The starting design is a nanobody that sits against a largely helical face of its target, the carrier domain of the nonribosomal peptide synthetase vlms from Lecanicillium sp. All structures and binding effects described here are predicted by computation, and none is measured in a laboratory.

Target sequence: APRTTMEKKLRDLFAATLQLTPDNFGINDSFFRLGGDSVAAMKMTAAARALDLPLSVVDIFRFPILADLAEATELKC

Starting design: EVQLVESGGGLVQPGGSLRLSCAASGFTFSRTIMYWVRQAPGKGLEWVSEISLKGGRTKYADSVEGRFTISRDNAKNTLYLQMNSLRPEDTAVYYCAKGLSYYDYFRNGFESRGQGTLVTVSS

This is the structural model for those sequences.
């Protein structure tokens, strides 16, 4: 279960972008193991921009685990 | 230039404790996943533990879980390994390592490591 506000936001972004139910994956799951690809990563960054989150495609590839990506995004805030 | 300097090793009796430190420089420590790995005499490198950027995710090899604790202090650019309930099979040179780059073909699955610190657990 998400432990922080950023993890909750990323869970929702993962779910929307990857067309998953939020209850069907956890914060230790990888974006790519859940079916993400470079196109999905770009879509997710676009959605994140609408929420004023500084999520980058580079960070998704570097930190594909949701919990790690949340930490990386928080450090940019 | 990336530098990693391990310290805190020594000789300890079984059941004892040691705390290892790794001083880091030459890269953005706070944006790097960090690892402890070890090499027992005559063996290859063994992954021991990893820690996320802010420490919210830690992971341990089964052989050390419950006994070792990884931590970091990003203000001091320092990585730590608290080793409790030490066993003779924990005897090894311990190295800190910085996160993997998938473009980097370095040996033993990590990008850079220090010179290591020797931990000997013996009666």

Numbering runs sequentially along each chain, without an antibody scheme. In the binder's CDR1, Arg31 forms a salt bridge with target Asp59, and Ile33 rests on target Phe63. In CDR2, Ser52 hydrogen-bonds to target Glu71, and Leu53 lies against target Phe63, Ala72 and Leu75. Binder Lys54 and Arg57 pair with target Glu74 and Asp68, respectively.

Each trial makes swaps in the parent sequence, meaning the best binder so far.

## Trial 1: Position 56

What happens with arginine in place of Gly56 in CDR2?

Result: The swap is expected to help. Glycine offers only backbone hydrogen bonds to target Arg3 and Glu71. Arginine keeps both, lies along Glu71 and adds a salt bridge to target Glu74, so a long, positive side chain appears to suit this acidic patch. This variant becomes the parent sequence.

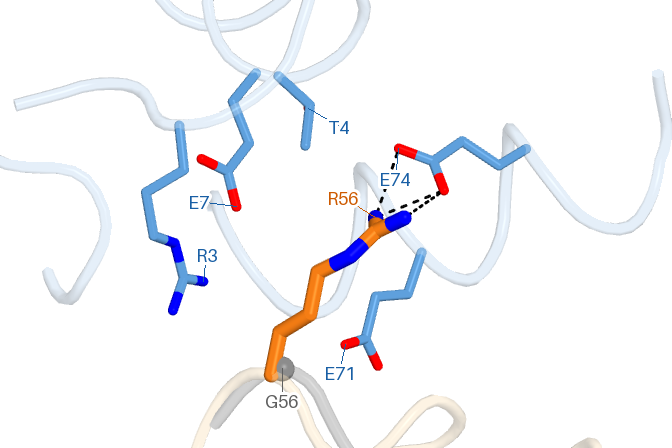
Arginine (orange) in place of Gly56 (gray), with target Arg3, Glu71 and Glu74 in blue. Dashes in these pictures mark polar contacts in a single prediction; some don't hold up in repeat predictions, and the text doesn't count them.

## Trial 2: Positions 55 and 57

What about alanine in place of Gly55 and threonine in place of Arg57, both in CDR2?

Result: The pair is expected to hurt badly. In the parent sequence, Gly55 grazes target Glu71, while Arg57 leans on target Ile65 and pairs with target Asp68. The variant cannot be placed reliably. Losing arginine's reach and charge is a plausible cause, though either swap could contribute.

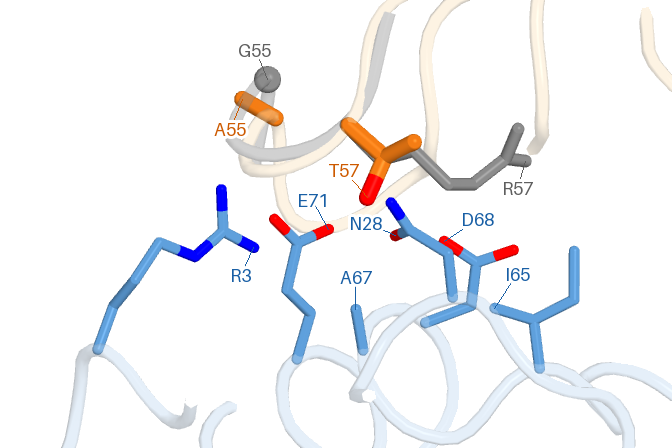
Alanine and threonine in place of Gly55 and Arg57, overlaid on the parent pose near target Ile65, Asp68 and Glu71.

## Trial 3: Positions 56 and 57

How does the binder fare with tyrosine in place of Arg56 and valine in place of Arg57?

Result: These swaps are expected to hurt severely. No dependable pose emerges. Neither new residue can replace the arginines' salt bridges to target Glu74 and Asp68, which suggests that the lost charges matter.

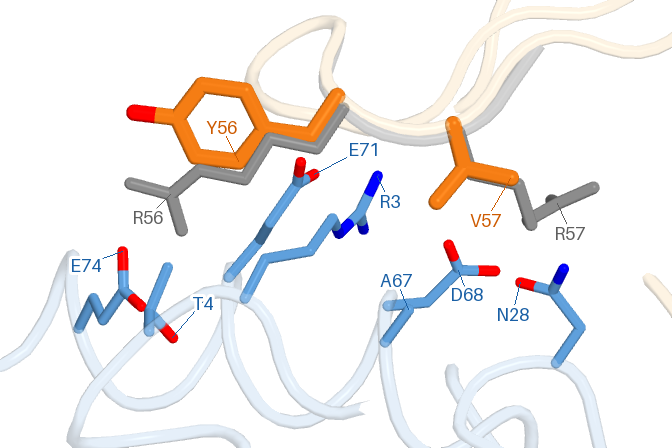
Tyrosine and valine in place of Arg56 and Arg57, overlaid on the parent pose near target Asp68, Glu71 and Glu74.

## Trial 4: Position 57

What does histidine in place of Arg57 do alone?

Result: It is expected to hurt greatly, leaving the binder's position uncertain. Histidine is shorter and mostly neutral, so it probably cannot both cover target Ile65 and pair with target Asp68 as arginine does.

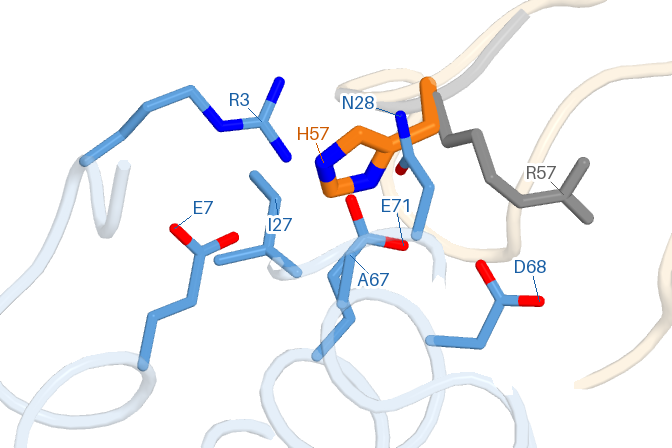
Histidine in place of Arg57, overlaid on the parent pose near target Asn28, Ala67 and Asp68.

## Trial 5: Position 106

Over in CDR3, what follows from glycine in place of Phe106?

Result: The swap is expected to make little difference. Neither residue keeps a steady contact with the target, so the ring seems dispensable for the interface. The parent sequence retains Phe106.

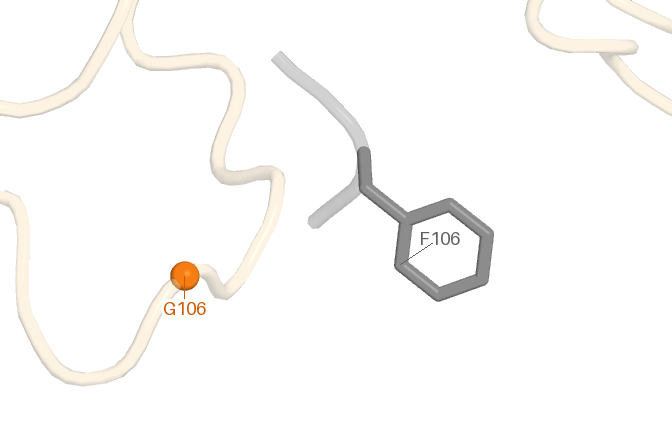
Glycine in place of Phe106, with the earlier binder overlaid on the new pose and no target residue near enough to draw.

## Trial 6: Positions 31 and 106

What if tyrosine in place of Arg31 accompanies glycine in place of Phe106?

Result: The combination is expected to help. Arg31 pairs with target Asp59 but sits near the like charges of target Arg62 and Lys76. Tyrosine keeps the backbone hydrogen bond to Arg62, hydrogen-bonds to Asp59 and packs against target Asp59, Phe63, Ala72, Leu75 and Lys76. Binder Leu53 also gains packing with target Glu71.

Since the glycine swap alone changes little, tyrosine probably supplies the gain, by adding packing and relieving repulsion. Both swaps enter the parent sequence.

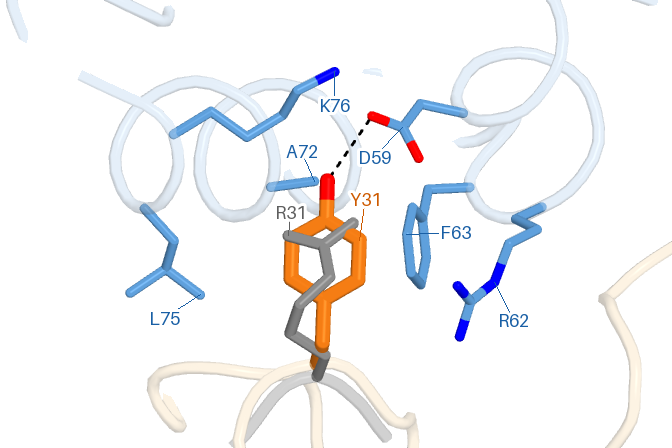
Tyrosine in place of Arg31, with target Asp59, Arg62, Phe63, Ala72, Leu75 and Lys76.

## Trial 7: Positions 31 and 33

What comes of glutamine in place of Tyr31 and tryptophan in place of Ile33?

Result: Together they are expected to hurt sharply. Both parent residues touch target Phe63, whereas the variant finds no convincing placement. Glutamine may give up aromatic packing and tryptophan may crowd the site, but this trial cannot separate the two.

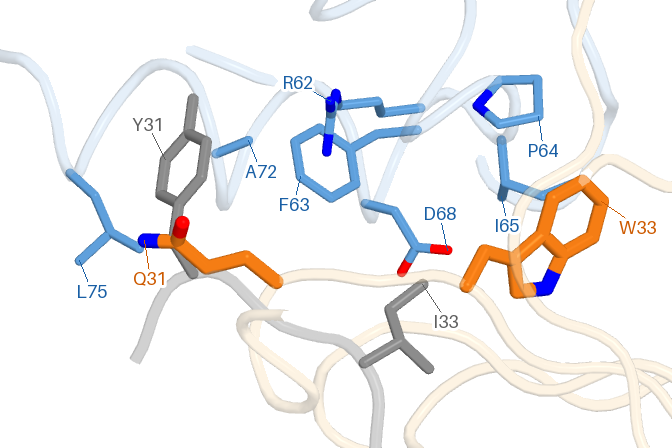
Glutamine and tryptophan in place of Tyr31 and Ile33, with target Arg62, Phe63 and Leu75.

## Trial 8: Position 53

How does glutamine in place of Leu53 compare?

Result: This swap is expected to hurt a great deal. Leucine nestles among target Phe63, Glu71, Ala72 and Leu75, and with glutamine there is no reliable pose. A polar amide is costly to bury without partners and probably suits this mostly hydrophobic patch poorly.

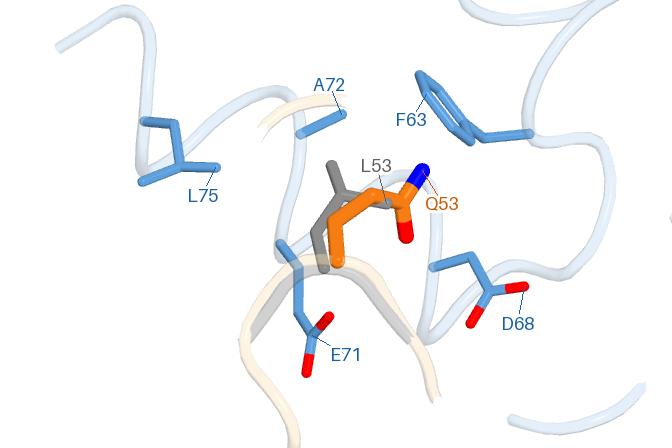
Glutamine in place of Leu53, overlaid on the parent pose near target Phe63, Ala72 and Leu75.

## Trial 9: Positions 54 and 101

What about asparagine in place of Lys54, with aspartate in place of Ser101 in CDR3?

Result: They are expected to hurt badly. Asn54 still contacts target Glu71 but lacks lysine's salt bridge to target Glu74 and its packing with target Leu75. Ser101 rests against target Arg62, whereas aspartate only brushes target Phe61 and Arg62.

Elsewhere, binder Tyr31 loses packing with target Asp59, and binder Arg56 loses its packing and backbone bond with target Glu71. New contacts, from binder Ile33 to target Asp68 and binder Arg57 to target Asn28 and Ala67, apparently do not compensate.

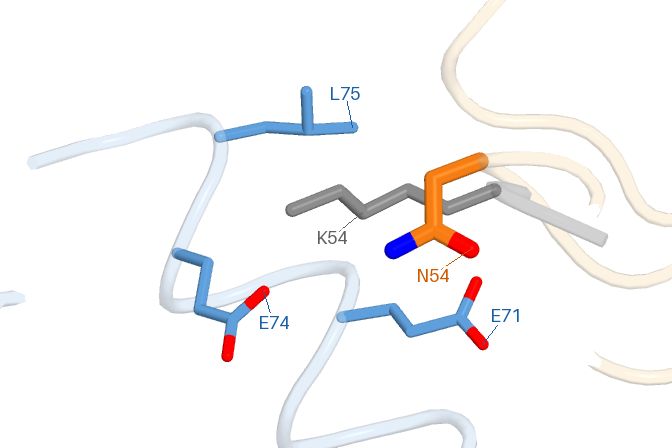
Asparagine in place of Lys54, with target Glu71, Glu74 and Leu75.

## Trial 10: Positions 54 and 103

What happens with tyrosine in place of Lys54 and, in CDR3, isoleucine in place of Tyr103?

Result: The pair is expected to hurt severely. Tyr54 lies against target Glu71, Glu74 and Leu75 but cannot form lysine's salt bridge. Ile103 loses the ring's contact with target Phe61, and binder Tyr31 stops packing against target Asp59. Either swap could be responsible.

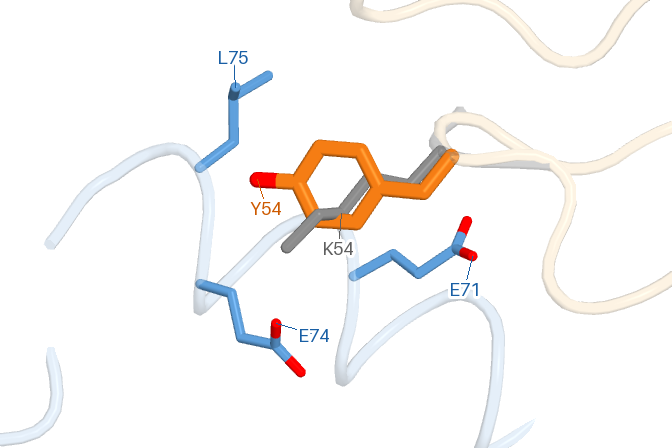
Tyrosine in place of Lys54, with target Glu71, Glu74 and Leu75.

## Trial 11: Position 52

What is the effect of arginine in place of Ser52?

Result: Arginine here is expected to hurt greatly. It trades serine's hydrogen bond to target Glu71 for a salt bridge to target Asp68. Meanwhile, binder Ile33 and Lys54 lose their packing with target Phe63 and Leu75, respectively, and binder Arg56 loses its backbone bond to Glu71. The added bulk seems to disturb more than the new charge pair repays.

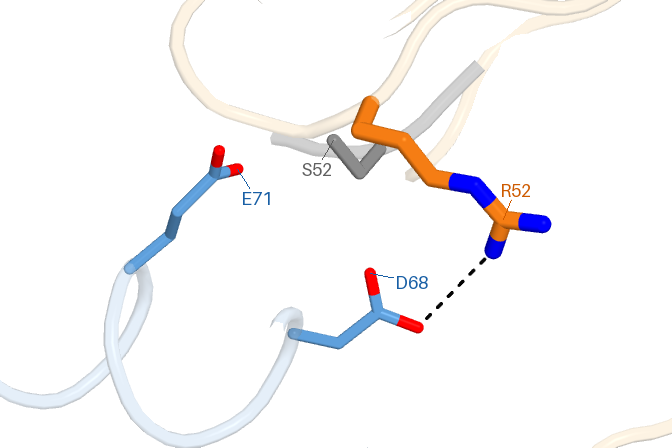
Arginine in place of Ser52, with target Asp68 and Glu71.

## Trial 12: Position 55

Does asparagine in place of Gly55 change anything?

Result: It is expected to hurt sharply. Both residues merely skim target Glu71, so their own contacts do not explain this. Neighbouring binder Arg56, however, loses a salt bridge it makes to Glu71 in the current parent sequence. Glycine may allow a loop shape that positions this arginine.

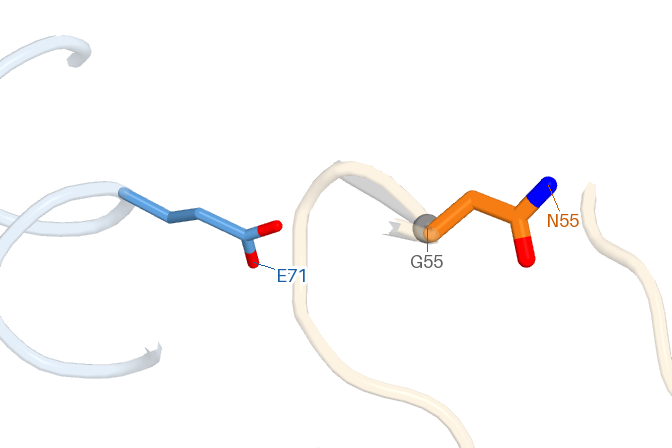
Asparagine in place of Gly55, with target Glu71.

## Trial 13: Positions 52 and 55

What if histidine in place of Ser52 joins asparagine in place of Gly55?

Result: This too is expected to hurt badly. The parent residues both sit by target Glu71, but the variant has no trustworthy pose. Asparagine is already costly alone, so histidine's share is unknown.

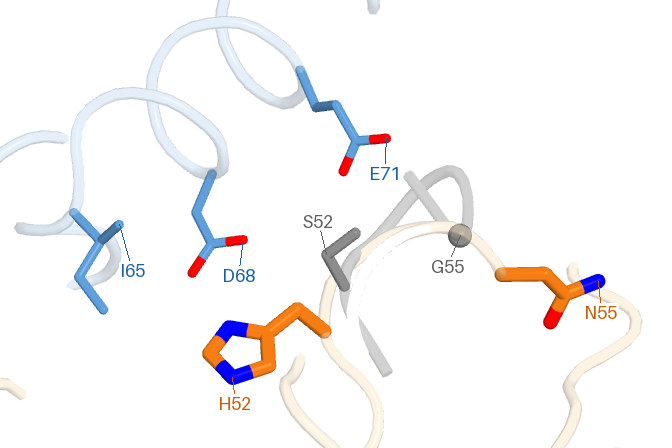
Histidine and asparagine in place of Ser52 and Gly55, with target Ile65, Asp68 and Glu71.

## Trial 14: Positions 57 and 103

How do serine in place of Arg57 and arginine in place of Tyr103 fare?

Result: They are expected to hurt greatly, and the binder's placement becomes uncertain. Serine is probably too short to replace arginine at target Ile65 and Asp68, while the other swap removes the ring that meets target Phe61. Both losses may count.

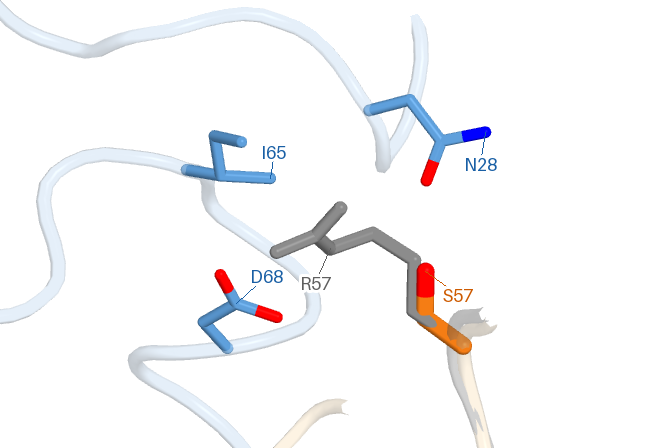
Serine in place of Arg57, overlaid on the parent pose near target Asn28, Ile65 and Asp68.

## Trial 15: Position 33

What does tryptophan in place of Ile33 do by itself?

Result: Even alone, it is expected to hurt severely. Isoleucine fits against target Phe63, whereas tryptophan yields no dependable pose. There is probably too little room for its double ring.

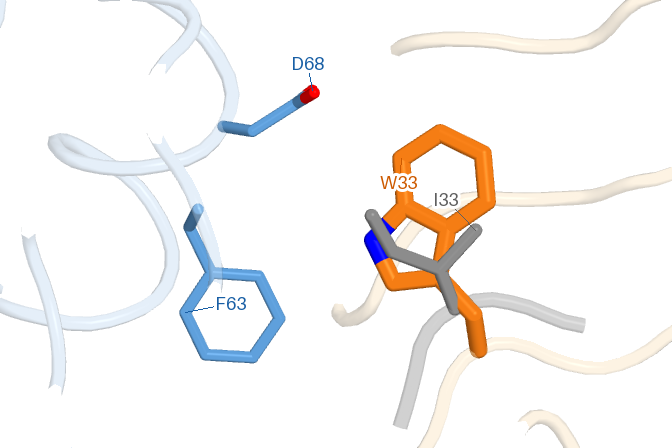
Tryptophan in place of Ile33, with target Phe63 and Asp68.

## Trial 16: Positions 31 and 56

What follows from threonine in place of Tyr31 and histidine in place of Arg56?

Result: The swaps are expected to hurt a great deal, and the new contacts cannot be assigned. Threonine likely covers less of the patch around target Phe63, and histidine is unlikely to keep arginine's salt bridges to target Glu71 and Glu74.

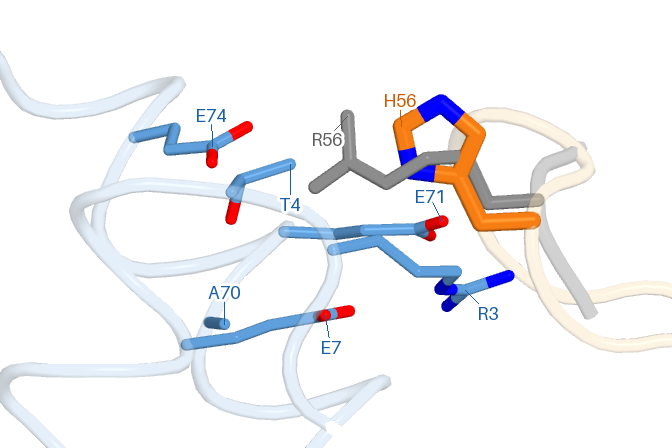
Histidine in place of Arg56, with target Arg3, Glu71 and Glu74.

## Trial 17: Position 31

What about phenylalanine in place of Tyr31?

Result: Binding is expected to stay about the same. Phenylalanine loses the contacts with target Asp59 but keeps the backbone bond to target Arg62 and the packing with target Phe63, Ala72, Leu75 and Lys76. The ring thus appears to matter more than the hydroxyl. The parent sequence keeps Tyr31.

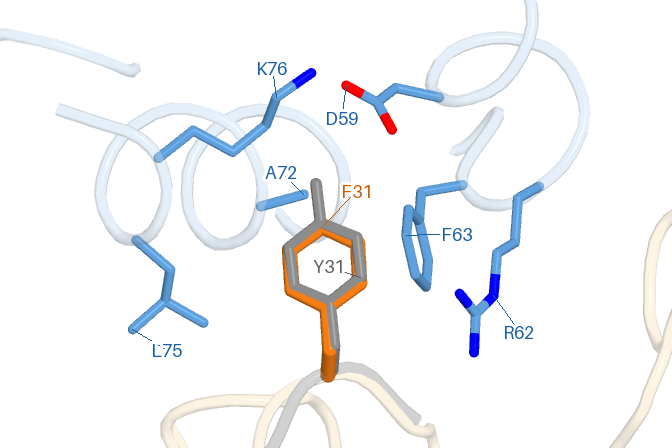
Phenylalanine in place of Tyr31, with target Asp59, Phe63, Leu75 and Lys76.

## Trial 18: Positions 56 and 102

What comes of tyrosine in place of Arg56, with isoleucine in place of Tyr102 in CDR3?

Result: The pair is expected to hurt. Tyr56 still rests on target Glu71, but its backbone bond goes to target Arg3 instead, and the salt bridges to target Glu71 and Glu74 vanish. Ile102 gives up only a glancing contact with target Arg62, so the lost charge is the likelier cause, though it is not isolated.

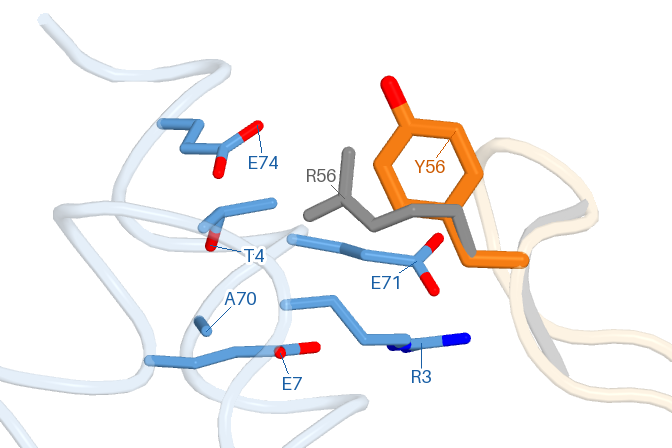
Tyrosine in place of Arg56, with target Arg3, Glu71 and Glu74.

## Trial 19: Positions 31 and 54

What happens with arginine in place of Tyr31 and glutamate in place of Lys54?

Result: These are expected to hurt badly, and no reliable pose is found. Arginine gives up the ring's packing and may restore repulsion with target Arg62 and Lys76. Glutamate probably repels target Glu74, lysine's former partner.

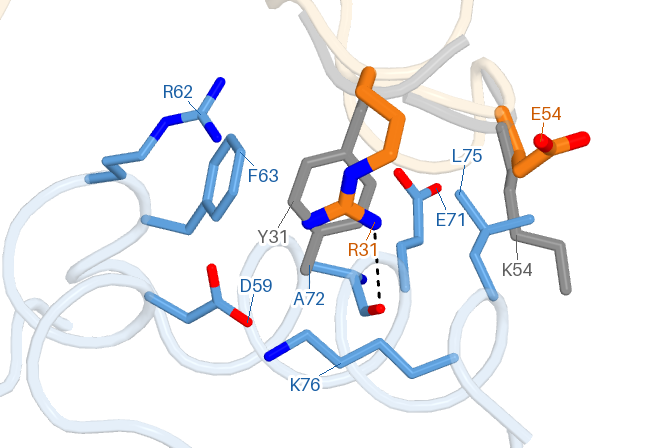
Arginine and glutamate in place of Tyr31 and Lys54, with target Arg62, Glu71, Glu74 and Lys76.

## What the target favors

The best design overall comes from trial 6 and carries arginine in place of Gly56, tyrosine in place of Arg31 and glycine in place of Phe106. Together these swaps are expected to help greatly relative to the start, although confidence in the modelled interface is only moderate.

Final design: EVQLVESGGGLVQPGGSLRLSCAASGFTFSYTIMYWVRQAPGKGLEWVSEISLKGRRTKYADSVEGRFTISRDNAKNTLYLQMNSLRPEDTAVYYCAKGLSYYDYGRNGFESRGQGTLVTVSS

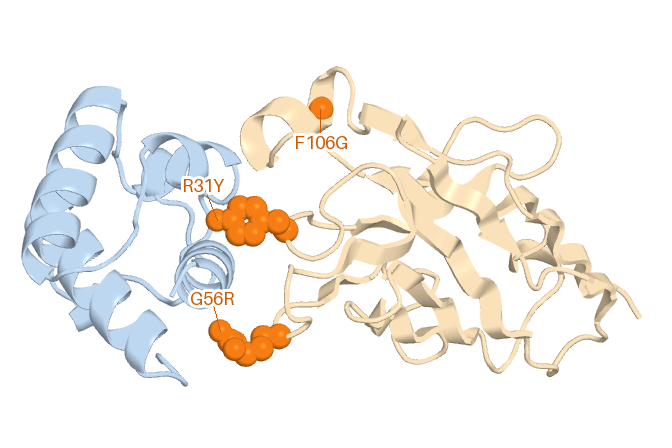
The final complex, with the target pale blue, the binder pale orange and side chains that differ from the start as orange spheres.

For the target's hydrophobic patch of Phe63, Ala72 and Leu75, the predictions favor an aromatic ring at binder position 31, alongside the aliphatic Ile33 and Leu53. For the target's acidic Asp68, Glu71 and Glu74, they favor the binder's long, positive Lys54, Arg56 and Arg57, with Ser52 and Gly55 kept small. Binder Ser101 and Tyr103 add packing against target Arg62 and Phe61, though neither is tested alone.

The predictions argue against extra bulk at binder positions 33, 52 and 55, a polar residue at 53, and the loss of positive charge at 54, 56 or 57. Added charge appears to pay only where the side chain also fits.